Reshaping a minibinder for soluble cytochrome b562

The starting design was a 73-residue minibinder of three helices, modelled with its second helix lying across a helical face of soluble cytochrome b562 from Gammaproteobacteria and the other two flanking it. All structures and changes in binding described here came from a computational model that predicted and assessed each interface; none was measured.

Target sequence: MRKIMHTVIIGTALLLSTSVMAGSDGVEHAMKMMNKSYRAALKEEDVTSFRKDMQDLKSTAESILNGPVEGYDRETYVAGMSLLIDEVTAVESTAEKEGLDAGKIAAQKLGSMMRKYHNKLGVD

Starting binder sequence: MDALERNIRFAERMARSPQVNLFHLFFLQFAIAALENEVRKLPPDSPRARRLRRRLRRMRRRLREKMRAYEAQ

Predicted structure:
Amino acid sequence: MRKIMHTVIIGTALLLSTSVMAGSDGVEHAMKMMNKSYRAALKEEDVTSFRKDMQDLKSTAESILNGPVEGYDRETYVAGMSLLIDEVTAVESTAEKEGLDAGKIAAQKLGSMMRKYHNKLGVD
Amino acid sequence: MDALERNIRFAERMARSPQVNLFHLFFLQFAIAALENEVRKLPPDSPRARRLRRRLRRMRRRLREKMRAYEAQ
Repeated sequence: MRKIMHTVIIGTALLLSTSVMAGSDGVEHAMKMMNKSYRAALKEEDVTSFRKDMQDLKSTAESILNGPVEGYDRETYVAGMSLLIDEVTAVESTAEKEGLDAGKIAAQKLGSMMRKYHNKLGVD
Repeated sequence: MDALERNIRFAERMARSPQVNLFHLFFLQFAIAALENEVRKLPPDSPRARRLRRRLRRMRRRLREKMRAYEAQ
């Protein structure tokens, strides 16, 4: 977890999104858009469209990472958003290297990754 | 209202929301953890710190309920 932090900081500087990133309502909207992209990806019938949906999902997640983090412990917040971005990137890479079916299986495993982090964060 | 209180209120709203999608849950679990770490920086015996810890405990219970609902699909 801690090692992921330093990779994402570079991305933060490049991906400023103005109004969407400014407030909590913008974050909630971004979550809905990410879910829309995710559901669309699972319904695609070609790898190019699947990868585009995953790229849209990733871009939205990056816009949340670039948002204001004041009032959160910065290290914990950035580490969490970086993990999400890394997992989505890995899903797209799997689709590129191994095809649509492998990509969809990887995307469906994002739920398992979420449970893994839930269990780890529950010890805090 | 300061940023900590704003973010606690947002997390409470998300915890009460009927929305149970993967990214909502992913964000909520990391947001709660980040808020808990921030509250840990407050004087631990202060009334504010105690109140905020109680609110965060309730949010964690709601998060566990949402996780179960998501996995039951």

On the second helix, binder L22, F23, F26, F27 and F30 formed a hydrophobic strip against a surface rich in methionine, leucine and tyrosine, including target M31, M34, Y38, Y77, L84, M114 and Y117. Further along, binder A34 sat against the target loop carrying Y72 and D73. The first helix met that loop and the area around target D25, while the third lay beside target M114, R115 and H118. Each new design added substitutions to the running best binder, initially this one, and was compared with it.

The first design combined N21L, A34Q and E38N, and gave a large predicted loss. Binder A34 had nestled against target Y72, T76 and Y77, with a backbone hydrogen bond to D73, whereas glutamine only grazed T76. Binder N38 lost the glutamate's hold on the same loop, although L21 kept contact with target N35 and added K32. A small residue at position 34 may let the two backbones approach closely, and losing that fit could outweigh any relief from removing a negative charge near target D73.

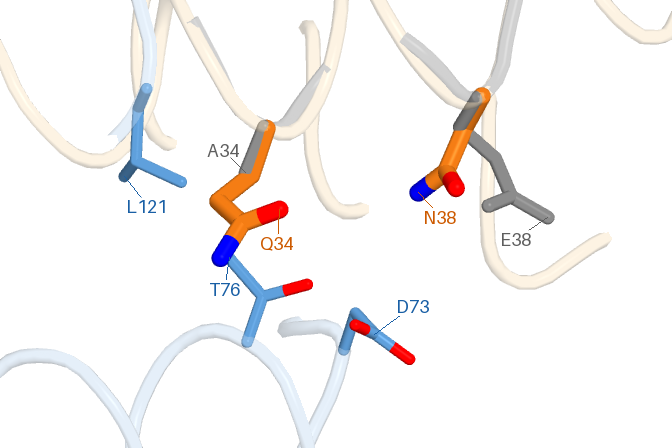
A34Q and E38N near target D73, T76 and L121, with the old binder laid onto the new pose, old side chains in gray, new ones in orange and target residues in blue. Dashes in these pictures mark polar contacts in a single prediction; some don't hold up in repeat predictions, and the text doesn't count them.

F23Q with R60Y was predicted to be strongly deleterious. Binder F23 had occupied a hydrophobic patch formed by target M34, Y38, L57 and L84, beside N35, and binder R60 had hydrogen-bonded to the backbone of target L121. The new binder could not be placed reliably, so only the old contacts offered clues. Polar glutamine was probably a poor replacement for a ring in such nonpolar surroundings.

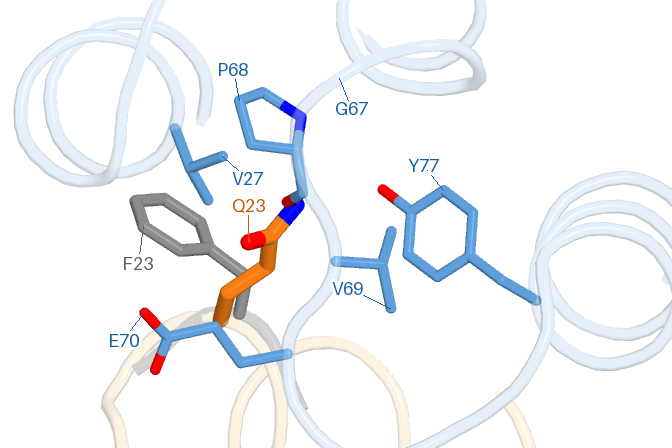
F23Q with target V27, P68, E70 and Y77, the old binder laid onto the new pose.

The next design carried L4Q, F23Y and A33T, and the result was a large predicted loss. Binder L4 had only brushed target G71, and binder A33 had rested on target L121, making the well-surrounded F23 the likeliest source of trouble. Tyrosine keeps the ring but adds a hydroxyl that needs both room and a hydrogen-bond partner. With no dependable model of the new complex, that explanation remained an inference.

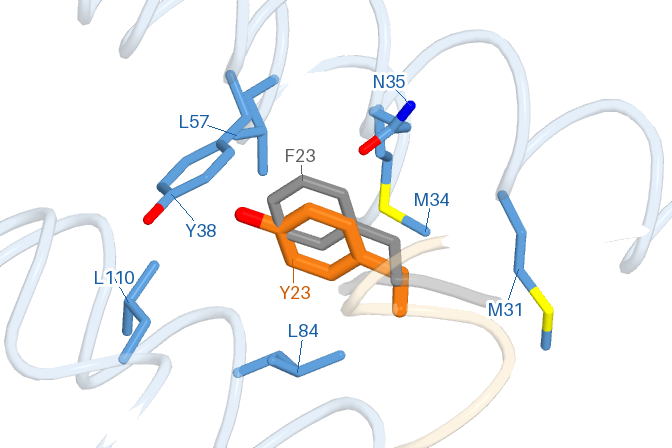
F23Y among target M34, N35, Y38, L57 and L84.

Together, H24R, F27Y and A33E were predicted to be beneficial. Binder H24 had scarcely reached target M31, but arginine lay against it and formed a salt bridge with target E28. Binder Y27 retained the ring's contacts with target V27, M31 and Y77, reached I64 and hydrogen-bonded to Y72. Binder E33 kept target L121, added T76 and hydrogen-bonded to Y117. Each substitution added a polar interaction while preserving packing, which plausibly explained the gain, though none could be credited alone. This design became the running best.

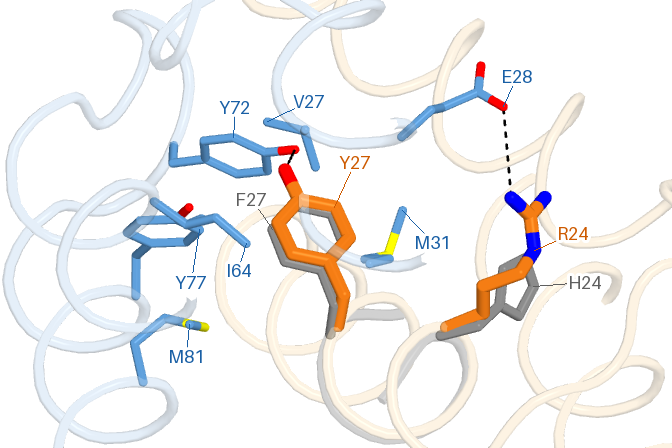
F27Y and H24R with target E28, M31, I64, Y72 and Y77.

On that background, L4E, R13D and F26K produced a large predicted loss, and no convincing binding arrangement emerged. Binder F26 had lain against target L84, L110 and M114, where lysine would bring a charge into a hydrophobic site. Binder R13 had paired with target E28, which aspartate would tend to repel. Either change could have disrupted the interface, while position 4 had made little contact.

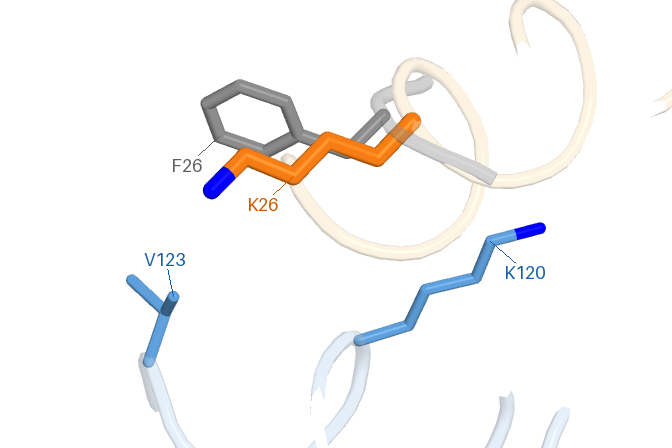
F26K with target K120 and V123, the old binder laid onto the new pose.

Pairing Y27L with M67F was predicted to be strongly deleterious. Binder L27 touched target M31, Y72 and Y77 but lost V27, I64 and the hydrogen bond. Binder F67 met target R115 in place of M114 and H118. The binder also shifted, and its A3 and N7 lost their contacts with the loop around target E70. Leucine may have been too short to span the site that an aromatic ring had covered, although the bulkier residue at 67 could also have contributed.

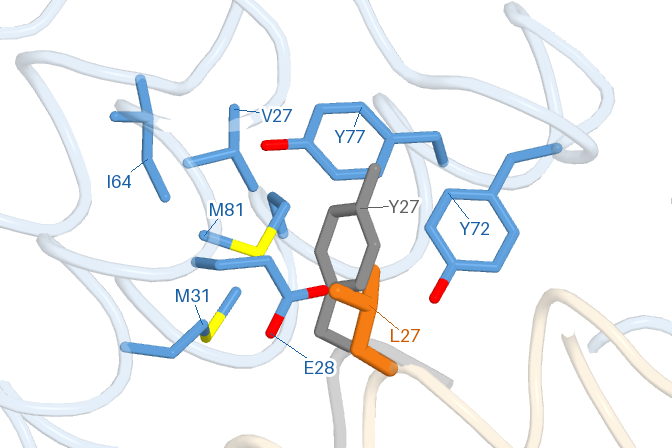
Y27L with target V27, M31, I64, Y72 and Y77.

F30M and M67E brought a predicted gain. Binder M30 kept the phenylalanine's contacts with target G80, M81 and Y117, and exchanged L84 for Y77. Nearby, binder F26 gained target G80 and Y117, and binder L22 gained target G111. Flexible methionine may have let the whole strip settle more closely. Binder E67 lost target M114 and only skimmed H118, so its contacts offered no explanation for the gain. Both substitutions were carried forward in the new running best.

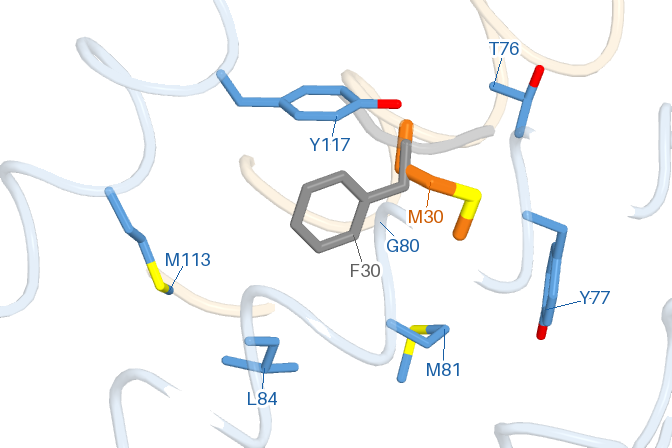
F30M with target Y77, G80, M81, L84 and Y117.

A design with F23L and F26W showed a large predicted loss. The binder adopted a different pose, in which its L23 lay on target Y72, T76 and Y77, away from the patch around M34 and Y38. Binder W26 retained target G80 and Y117 but traded L84 and M114 for M31 and M81. Shrinking one central side chain while enlarging its neighbour probably spoiled the match in shape, even though both remained hydrophobic.

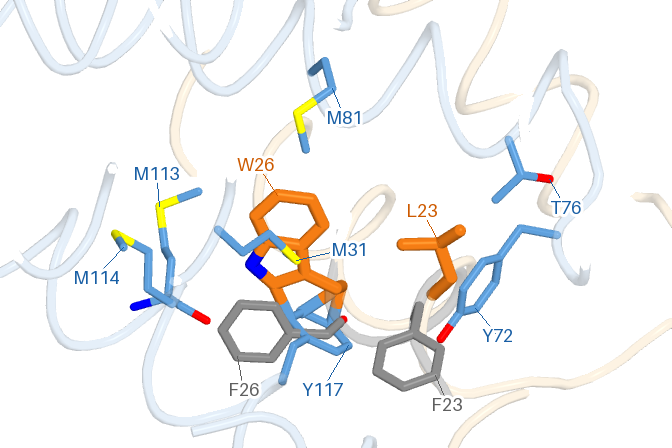
F26W and F23L with target M31, Y72, T76, M81 and Y117, the old binder laid onto the new pose.

L22K and F26V were predicted to be strongly deleterious, leaving the binder's position uncertain. Binder L22 had covered target Y38, L110, G111 and M114, next to the site of binder F26. Lysine would put a positive charge near target R39 and R115, and valine would fill much less space than the ring. Both were plausible causes.

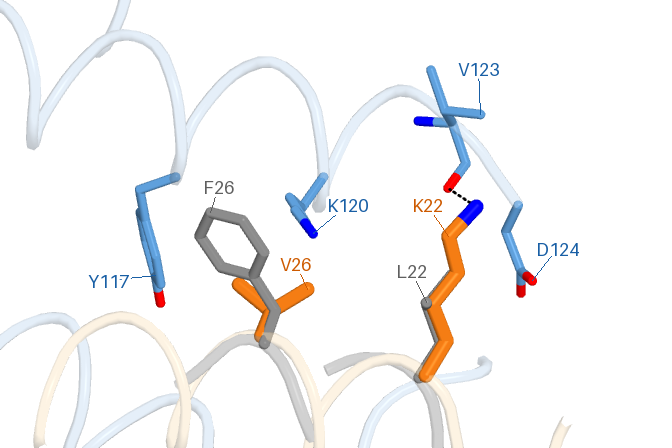
L22K and F26V with target Y117, K120, V123 and D124, the old binder laid onto the new pose.

Combining N21G, F23Q and M30F led to a large predicted loss, with no reliable structure for the complex. Glutamine again replaced the ring that had filled the patch beside target M34 and Y38. Glycine removed a side chain that had touched target N35 and may have loosened the binder's loop, while M30F undid part of an earlier gain. The change at position 23 was the recurring suspect.

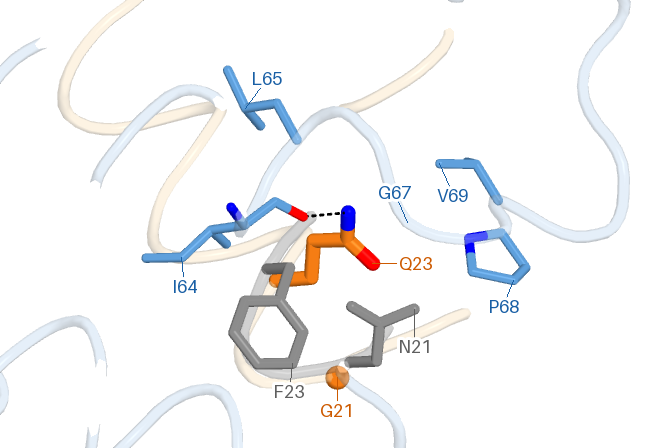
F23Q and N21G with target I64, L65, G67, P68 and V69, the old binder laid onto the new pose.

R24H and M30F, which restored two starting residues, were predicted to be strongly deleterious. Binder H24 lost the salt bridge to target E28 and most of the contact with M31. Binder F30 still lay on target Y77, G80 and M81, but no longer reached Y117. This supported the value of arginine and methionine as a pair without showing which mattered more.

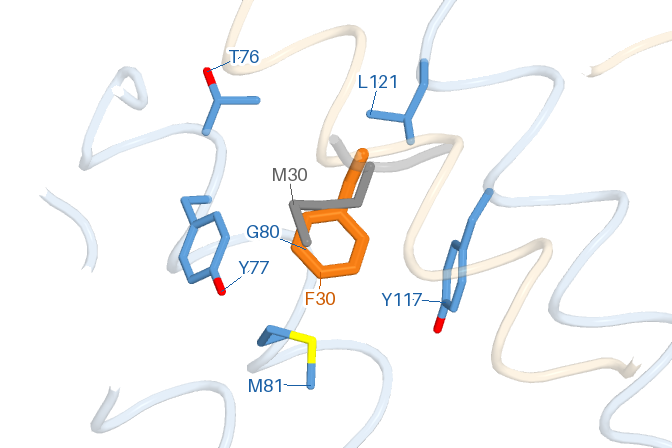
M30F with target Y77, G80, M81 and Y117.

The combination of L22M, M59I and Y70L was predicted to be neutral. Binder M22 met target Y38, L110, G111 and M114 just as leucine had, and binder positions 59 and 70 made no persistent contact before or after. One flexible hydrophobic side chain apparently served as well as another at position 22. The running best was retained.

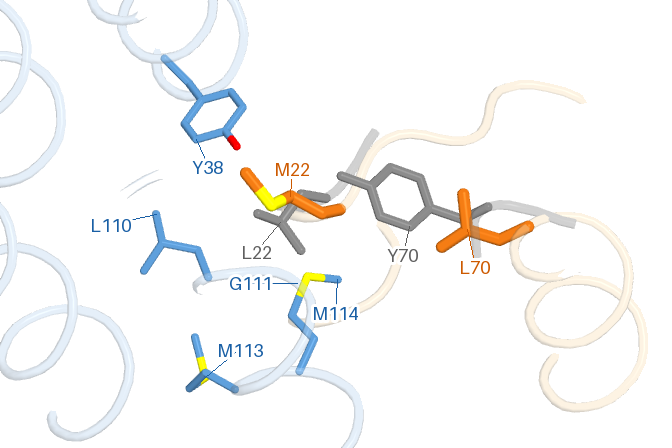
L22M and Y70L with target Y38, L110, G111 and M114.

With L22E, F26W and Y27F, predicted binding was essentially unchanged. Binder E22 gave up target Y38 and L110 but formed salt bridges with R39 and R115. Binder W26 kept the phenylalanine's contacts and added target M113. Binder F27 lost target I64 and M81, along with the tyrosine's hydrogen bond, which in the running best went to target Y77. Gains and losses may have cancelled, and the substitutions were not kept. That tryptophan was accommodated here pointed toward F23L as the problem in their earlier pairing.

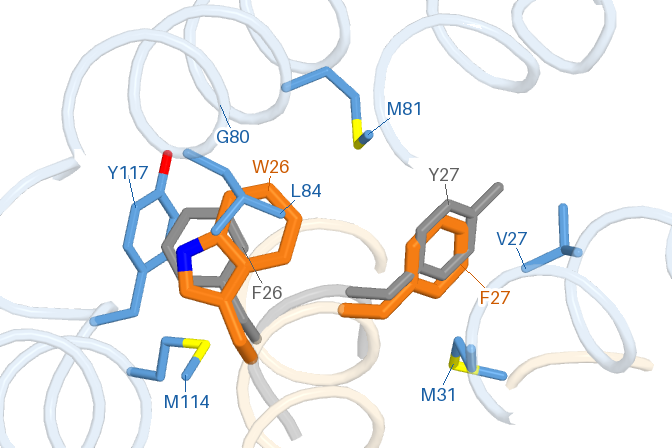
Y27F and F26W with target V27, M31, M81, L84, M114 and Y117.

Introducing F23K and E33R caused a large predicted loss, and the model could not settle on a placement. Lysine at binder position 23 would have to bury a charge against target M34, L57 and L84, which was probably costly. Binder E33 had rested on target T76, and the effect of reversing its charge could not be separated.

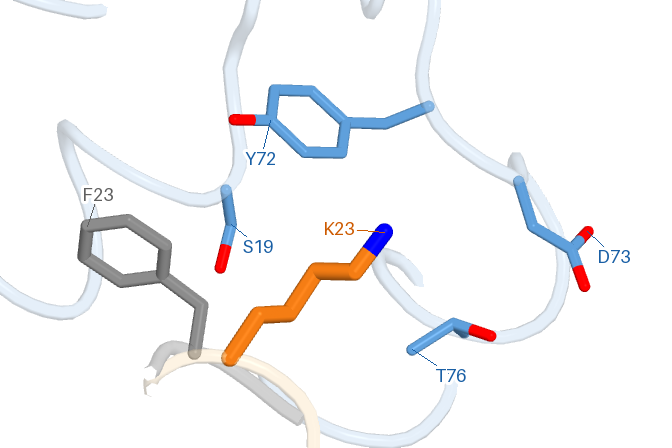
F23K with target S19, Y72, D73 and T76, the old binder laid onto the new pose.

F23L alongside Y27F was predicted to be strongly deleterious. Binder L23 held on to target M34 alone, losing N35, Y38, L57 and L84, while binder F27 kept only target V27 and M31. Because Y27F had been tolerated in another combination, the leucine was the likelier cause. Hydrophobicity alone seemed insufficient at position 23, where the reach and flat shape of phenylalanine appeared to matter too.

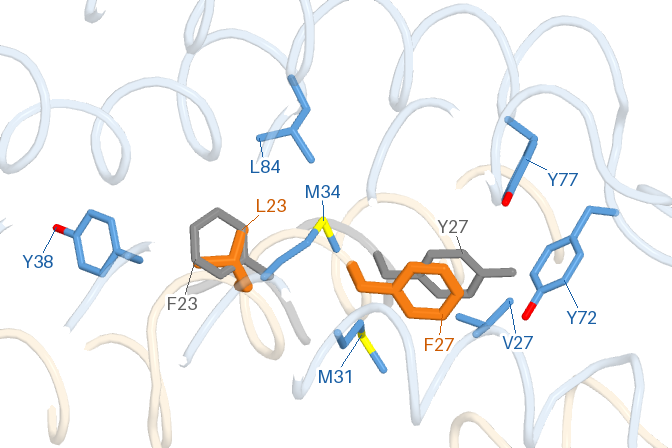
F23L and Y27F with target V27, M31, M34, Y38, Y77 and L84.

For R13P, Q29M and K41D, the outcome was a large predicted loss, without a trustworthy pose. Binder R13 and K41 had formed salt bridges with target E28 and D73, respectively, and binder Q29 had lain against target Y117 and H118. Proline would remove one bridge and could distort the first helix, while aspartate would turn the other into a repulsion. The part played by methionine was unclear.

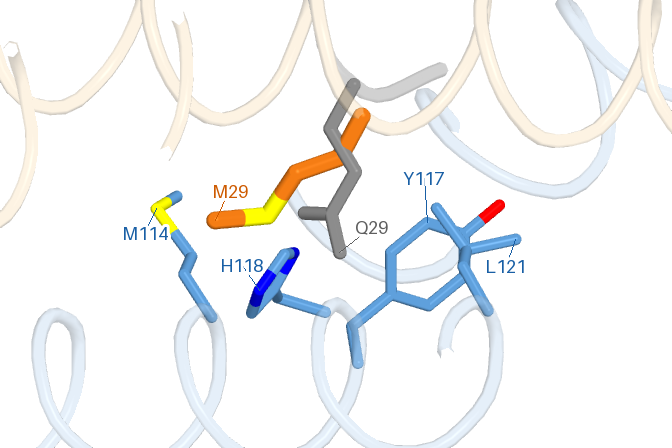
Q29M with target M114, Y117, H118 and L121.

A design bearing R13M, L35V and E67K was predicted to be strongly deleterious. Binder M13 only brushed target S24 and E28, with no salt bridge, and the shorter binder V35 lost target Y72. Binder K67 gained a hydrogen bond to the backbone of target R115, but the pose shifted, and binder N7 let go of target E70 and Y72 as the first helix found other contacts on that loop. These peripheral interactions may have helped to hold the central strip in register.

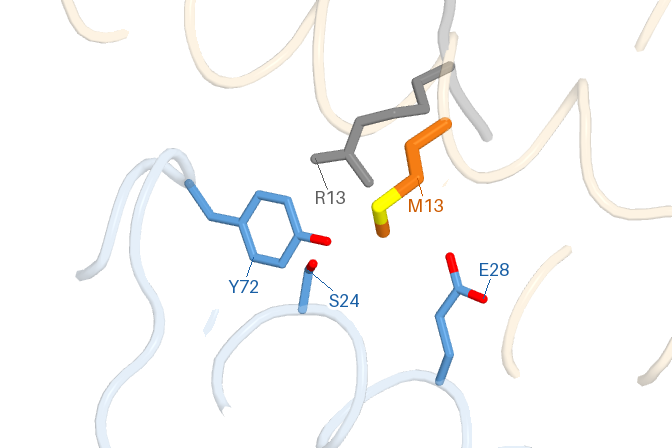
R13M with target S24, E28 and Y72, the old binder laid onto the new pose.

The best design overall was the one that added F30M and M67E to H24R, F27Y and A33E. It showed a large predicted gain over the start, and its interface was modelled with confidence.

Final binder sequence: MDALERNIRFAERMARSPQVNLFRLFYLQMAIEALENEVRKLPPDSPRARRLRRRLRRMRRRLREKERAYEAQ

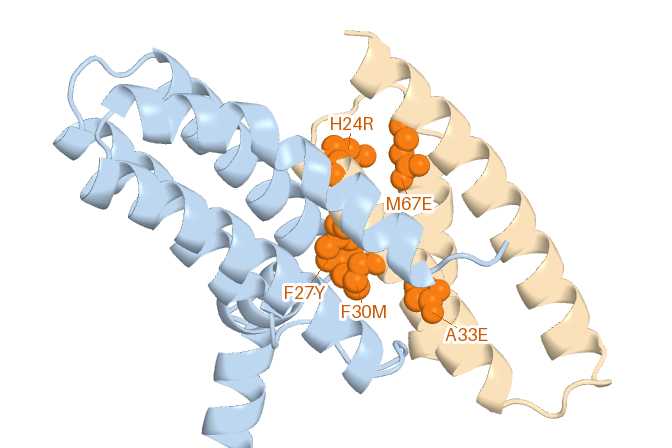
The whole final complex, with the target in pale blue, the binder in pale orange and the side chains that differ from the start as orange spheres.

For this target, the predictions favored a closely fitted hydrophobic strip on the binder's second helix, though every preference was inferred from substitutions made in groups. The clearest was phenylalanine at position 23, facing target M34, Y38, L57 and L84: every design with glutamine, tyrosine, leucine or lysine there had a large predicted loss. They also favored an aromatic residue at 26, a ring at 27, preferably tyrosine, and flexible methionine at 30. Position 22 was more permissive, accepting leucine, methionine or, in one combination, a glutamate that reached the target's arginines.

Around that strip, the predictions favored binder R13 and R24 opposite target E28, binder K41 opposite target D73, and a small A34 with L35 against target Y72. Glutamates at binder positions 33 and 67 belonged to the best design, but their individual value was unresolved. The changes to avoid were those that shrank the central rings, put a polar group at 23 or a charge at 26, crowded position 34, or removed or reversed the positive charges facing the target's acidic residues.